The target surface covered by our nanobody was a patchwork of loops, short stretches of strand and the end of a helix, dotted with aromatic side chains. It belonged to a luciferase domain-containing protein from Streptomyces. Everything said here about structure and binding came from computational prediction, and none of it was measured.

The target sequence: MTFPALPPREGERPRTGPEVPHLQLSQTSPAEVREGLLRWMDAALPGTDWGGSKVSAPGFAHVHADGSLHLALDPADRAAFLSSGWGEKHPLDDHGFNVVMLYAPRDRTELDVAKQVIAASYTYATGRAPMSDAAAA

The starting nanobody: EVQLVESGGGLVQPGGSLRLSCAASGRTSSINQVGWFRQAPGQEREFVALIYWLRGPTDYSDSAKGRFTISRDNAKNTVYLQMNSLKPEDTGVYFCAALTFSDGVKLYWGQGTQVTVSS

Backbone model:
Amino acid sequence: MTFPALPPREGERPRTGPEVPHLQLSQTSPAEVREGLLRWMDAALPGTDWGGSKVSAPGFAHVHADGSLHLALDPADRAAFLSSGWGEKHPLDDHGFNVVMLYAPRDRTELDVAKQVIAASYTYATGRAPMSDAAAA
Amino acid sequence: EVQLVESGGGLVQPGGSLRLSCAASGRTSSINQVGWFRQAPGQEREFVALIYWLRGPTDYSDSAKGRFTISRDNAKNTVYLQMNSLKPEDTGVYFCAALTFSDGVKLYWGQGTQVTVSS
């Protein structure tokens, strides 16, 4: 595993839709939390999309208006992640693709958890390490 | 949009080898993963192998492990499936599919290429 054991996620599992597009329907991110996530991604994850608020380029991850993300994790991280309560499989995952939803962070504590998962996905997809939090500030 | 074109299928004897190609065009910067799938007559389509577009981590079905290798040529926007030690059970139409993270998670399919393993 490339990230530490995740703390438990507080509260009930958020409601999500069963179809594509796979949407989170409750417990969405406040605007300032989602904006902070996007700023961190732009600063800490070089080679990602410079102009899109919803997508990365190259095809690393997709960030939704609700603050949730679709991304991929290596098998060990994926297994730990899916048991952690921080996300769920995308419907296409049942067809052999590696896509999970990371639930929208609701506050700065959850944003810090989200950063760990996103960083692991970034490294898995690109082979690159994120820039440090000090450089991303 | 992404377009995918498979090639390299054919007739081969058991124990033989084939190399399939999947050439991607269009908005290829949005691709996250490319997979190979196959469908035998009267069967559902099944997963064979997967590769990440950018760096190239891979995954294989149990039936493909040790015999098939998926790879990517960055300069050609092309994904390959090297199939060795072919068995009659590998017969089918082989499709490539691209998973993209553009405006949502989307899946694009190629037309398929026939692989026949027969003595």

Residues were numbered sequentially along each chain, with no antibody numbering scheme. At the outset, the binder's CDR1 lay by target G59, CDR2 by Y124, and CDR3 across F60, H62, H70 and V99, while its framework residues F37 and F47 met target F97 and G96. This design served as the current lead until a mutant outranked it.

## Mutant 1: R55W

The R55W variant showed essentially unchanged predicted binding, so the lead stayed. In CDR2, arginine had hydrogen-bonded to the backbone of target Y124 and lain along Y124 through G127. Tryptophan touched only T126 and G127, but binder S29 and F101 gained backbone hydrogen bonds elsewhere, perhaps offsetting the loss.

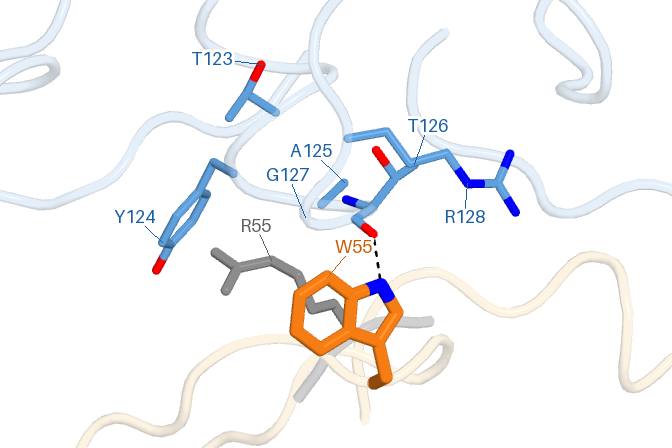
Binder edit R55W beside target Y124 through G127, with the old side chain gray, the new one orange and target residues blue. Each close-up shows one of several predicted models, with close polar atoms joined by dashes; the text goes by what most predictions agree on, which may be fewer bonds.

## Mutant 2: R55S and L99W

Pairing R55S with L99W brought a large loss in predicted affinity. The complex could not be placed reliably, so there were no new contacts to read. Serine shortened the side chain facing target Y124, and tryptophan may have been too bulky where CDR3's leucine had met target F97 and V99. We could not separate the two effects.

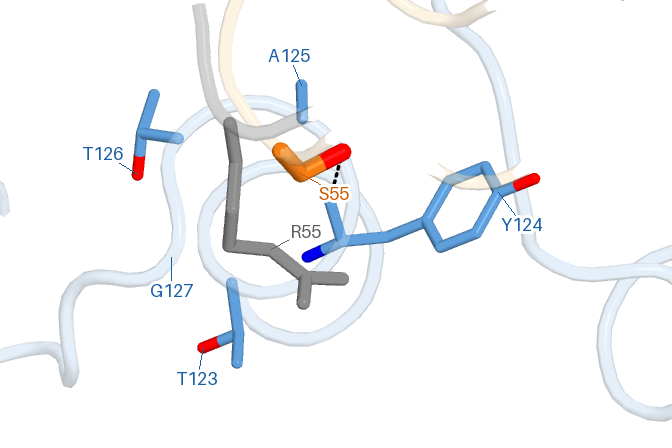
Binder edit R55S with target T123 through G127.

## Mutant 3: N32L

With N32L in place, modelled binding was weaker than for the current lead. This CDR1 asparagine had hydrogen-bonded to the backbone of target G59. Leucine, whose side chain cannot make such a bond, merely grazed G59 and F60, suggesting that this exposed backbone suited a polar partner.

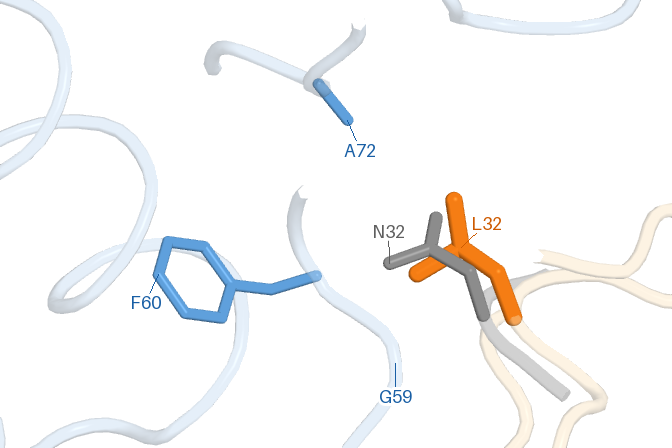
Binder edit N32L near target G59 and F60.

## Mutant 4: V105Q

The V105Q variant showed poorer predicted binding. In CDR3, valine had rested against target H70 and H90. Glutamine kept those contacts and added hydrogen bonds to target H64, H70 and H90, while binder N32 lost its bond to target G59. Why would extra bonds not help? A buried amide must shed its water, and they may not have repaid that cost.

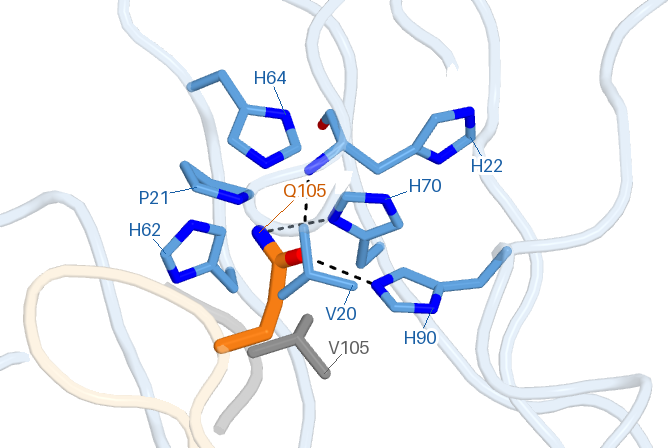
Binder edit V105Q among target H64, H70 and H90.

## Mutant 5: S29F and L107V

Together, S29F and L107V gave a gain in computed affinity, and this mutant became the current lead. In CDR1, serine's backbone hydrogen bond with target G59 gave way to a phenylalanine lying against target V55 and S56. In CDR3, valine kept leucine's contacts with target L92 and F97. Binder L54 also reached target A125, and binder F101 gained contact with target A72 and a backbone hydrogen bond to H62. The new ring plausibly buried more nonpolar surface, but neither edit was tested alone.

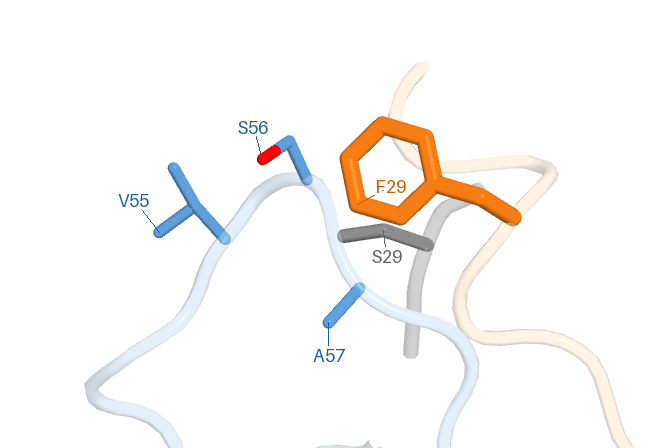
Binder edit S29F against target V55, S56 and A57.

## Mutant 6: R55G

With R55G in place, predicted binding was weaker than for the current lead. Arginine's hydrogen bond and its contacts along target Y124 through G127 vanished, and glycine held nothing steadily. Binder F101 also lost its links to target H62 and A72. Removing the side chain probably left the helix end uncovered and CDR2 more flexible.

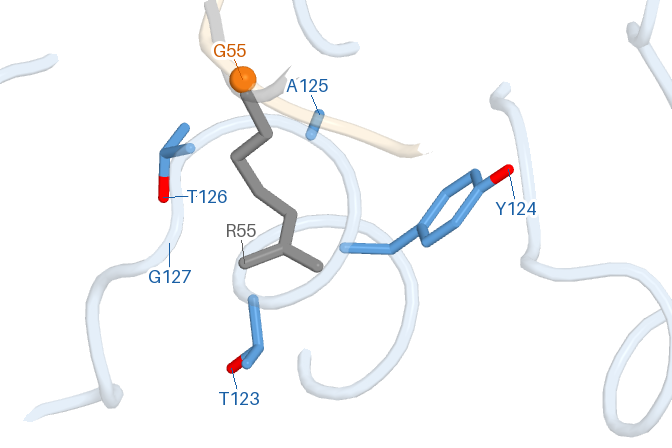
Binder edit R55G opposite target Y124 through G127.

## Mutant 7: S102P

The S102P variant showed poorer binding in the model. This CDR3 serine had touched target D49 and used its backbone to hydrogen-bond with G52 and H62. Proline kept the D49 and H62 interactions and reached G59, but the G52 bond disappeared, and binder F101 left target H70. Proline has no backbone NH and restricts the chain, either of which could explain this.

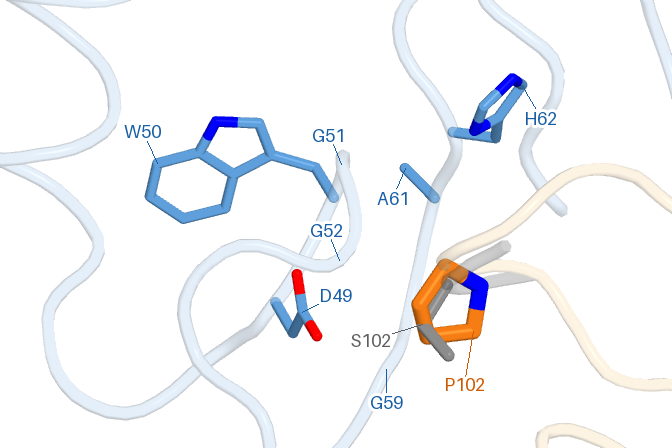
Binder edit S102P near target D49, G52, G59 and H62.

## Mutant 8: F101Q

F101Q came out with a loss in predicted affinity. The CDR3 phenylalanine had nestled among target F60, A61, H70, L71, A72 and V99. Glutamine stayed by F60 and A61 and hydrogen-bonded to the F60 backbone, but reached none of the others. A polar amide seemed a poor substitute for a ring in this largely hydrophobic pocket.

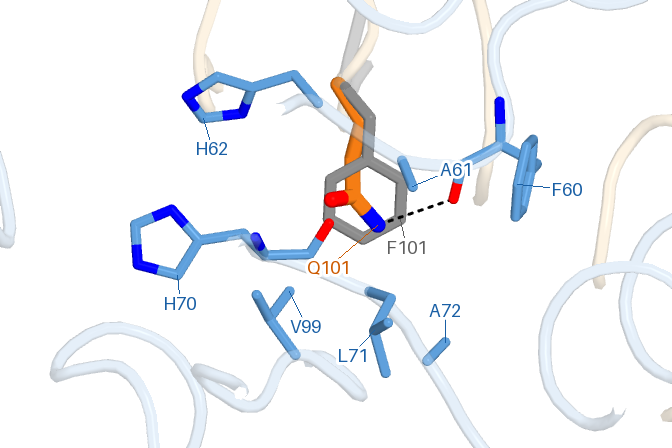
Binder edit F101Q among target F60, A61, H70, L71, A72 and V99.

## Mutant 9: F101N and V105F

With F101N and V105F in place, computed binding was far weaker than for the current lead. Asparagine abandoned the pocket and touched only target G59. The new phenylalanine at binder position 105 lost target H90, kept H70 and V99, and spread to A61 and H62. A nearby ring apparently could not replace the original, though either edit might have contributed to the drop.

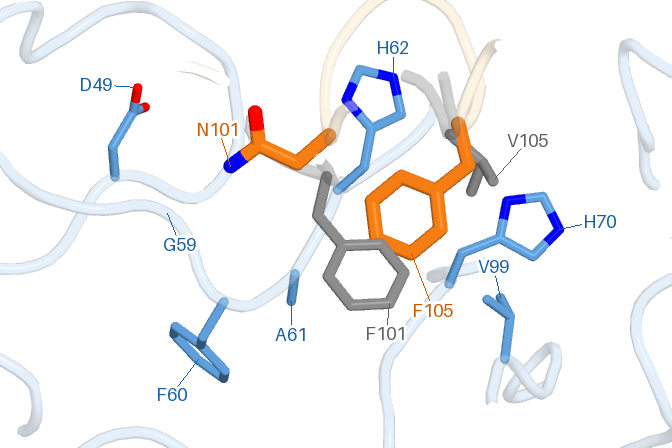
Binder edits F101N and V105F with target G59, A61, H62, H70 and V99.

## Mutant 10: Y52Q

The Y52Q variant showed better predicted binding and became the current lead. In CDR2, tyrosine had hydrogen-bonded to target N98 and touched Y124; glutamine kept only the Y124 contact. Elsewhere, binder A97 met target F97, while binder L54 left target A125. A slimmer side chain may have let the binder settle differently, but the contacts did not clearly explain the gain.

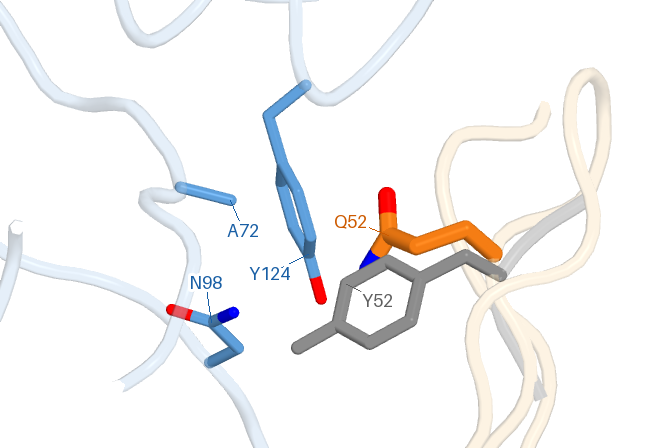
Binder edit Y52Q near target N98 and Y124.

## Mutant 11: V105Y

For V105Y, the prediction was a large loss in affinity. Tyrosine kept valine's contact with target H70, bonded to its backbone and reached V99, but gave up H90. Binder F101 lost target A72, and binder S102 lost its bond to target G52. The bulky ring probably pushed CDR3 out of position.

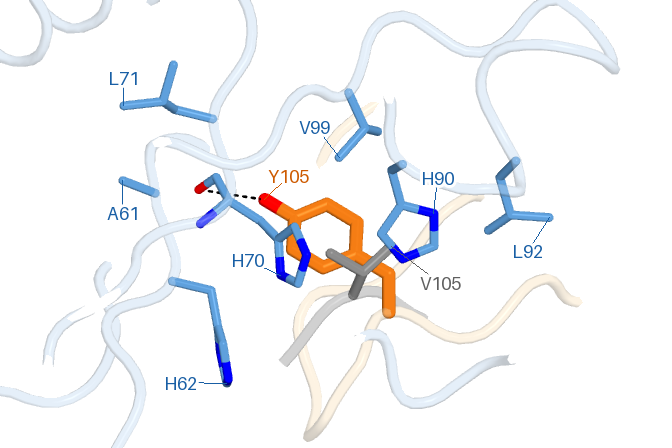
Binder edit V105Y near target H70, H90 and V99.

## Mutant 12: F101S and G104S

With F101S and G104S in place, modelled binding fell below that of the current lead. Serine 101 traded the pocket for hydrogen bonds to the backbone of target P58 and G59. Binder G104 had bonded through its backbone to target H62, whereas serine there made no lasting contact. Either change could have unsettled CDR3.

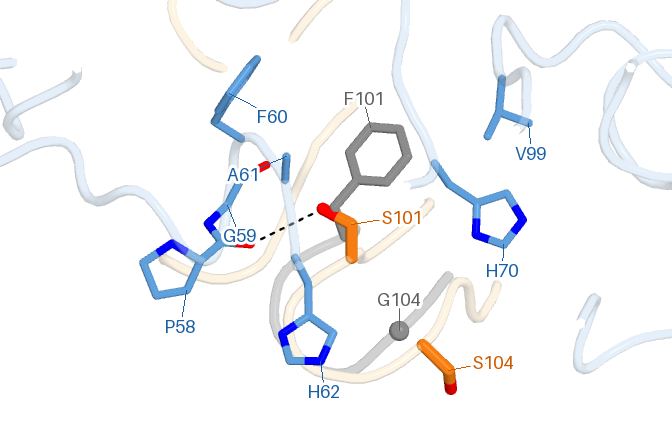
Binder edits F101S and G104S with target P58, G59 and H62.

## Mutant 13: F101Y

The F101Y variant showed poorer predicted binding. Tyrosine retained much of the pocket and hydrogen-bonded to the backbone of target A72, but lost phenylalanine's nonpolar contacts with A72 and V99. Even an added hydroxyl seemed too large or too polar here.

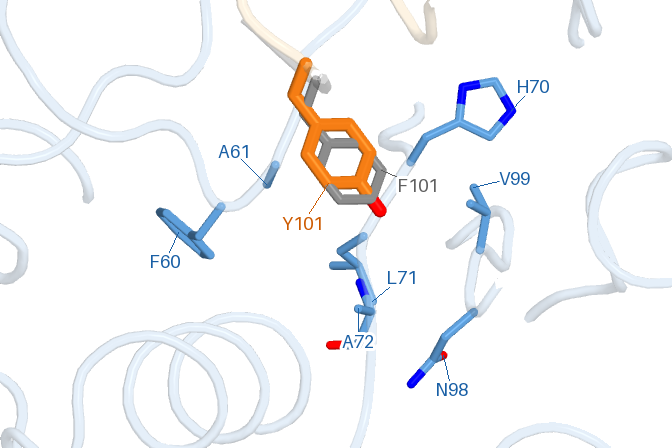
Binder edit F101Y among target F60, H70, L71, A72 and V99.

## Mutant 14: R55T

R55T produced a gain in computed affinity and became the current lead. By now, arginine was bonding to the backbone of target Y124 but otherwise touching only T126 and G127. Threonine kept the bond and sat against Y124, A125 and T126. Its short, branched side chain probably fitted the helix end with less flexibility to give up than arginine, while offering contacts that glycine could not.

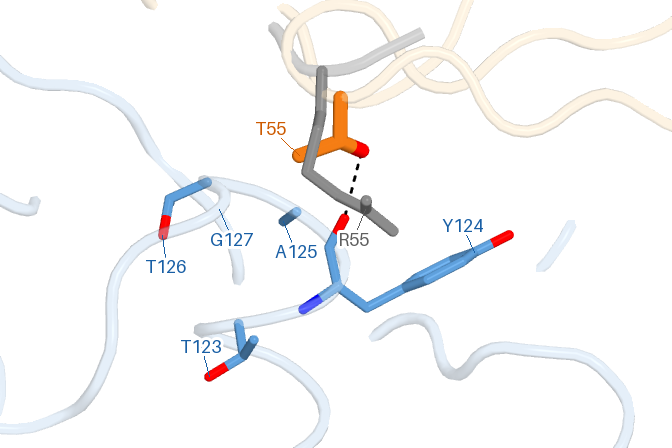
Binder edit R55T against target Y124, A125 and T126.

## Mutant 15: P57I and G104K

With P57I and G104K in place, predicted binding was weaker than for the current lead. In CDR2, isoleucine touched target Y124 just as proline had. Lysine lost glycine's backbone bond to target H62 and only brushed that residue, while binder S102 lost its bond to target G52 and binder V105 left target H90. These changes hinted at a disturbed CDR3, although neither edit was isolated.

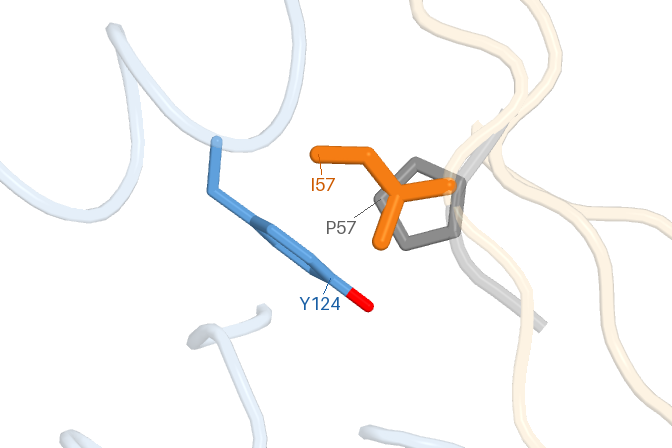
Binder edit P57I beside target Y124.

## What the predictions favored

The best design overall was mutant 14, carrying S29F, Y52Q, R55T and L107V. It was predicted to bind far better than the start, with a confidently modelled interface.

Its sequence: EVQLVESGGGLVQPGGSLRLSCAASGRTFSINQVGWFRQAPGQEREFVALIQWLTGPTDYSDSAKGRFTISRDNAKNTVYLQMNSLKPEDTGVYFCAALTFSDGVKVYWGQGTQVTVSS

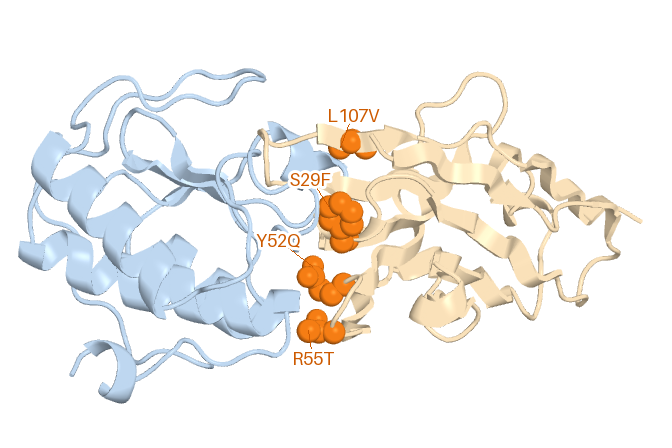
The whole final complex, with the target pale blue, the binder pale orange and side chains that differ from the start as orange spheres.

So what did this target want? The predictions favored a binder anchored by CDR3, with phenylalanine at 101 in the pocket lined by target F60, L71, A72 and V99, and a compact, nonpolar valine at 105 against target H70 and H90. Binder S102 and G104 supplied backbone hydrogen bonds to target G52 and H62, while binder F37, A97, L99, V107 and W109 surrounded target F97 with nonpolar surface.

In CDR2, the models preferred modest polar side chains, glutamine at 52 and threonine at 55, against target Y124. In CDR1, they favored asparagine over leucine at 32, and phenylalanine at 29 by target V55, though that edit shared its credit with L107V.

The predictions argued against polar replacements at binder position 101, larger residues at 105, proline at 102, glycine at 55 and, less certainly, any side chain at 104. Above all, new hydrogen bonds did not raise predicted affinity when they came at the expense of a snug nonpolar fit.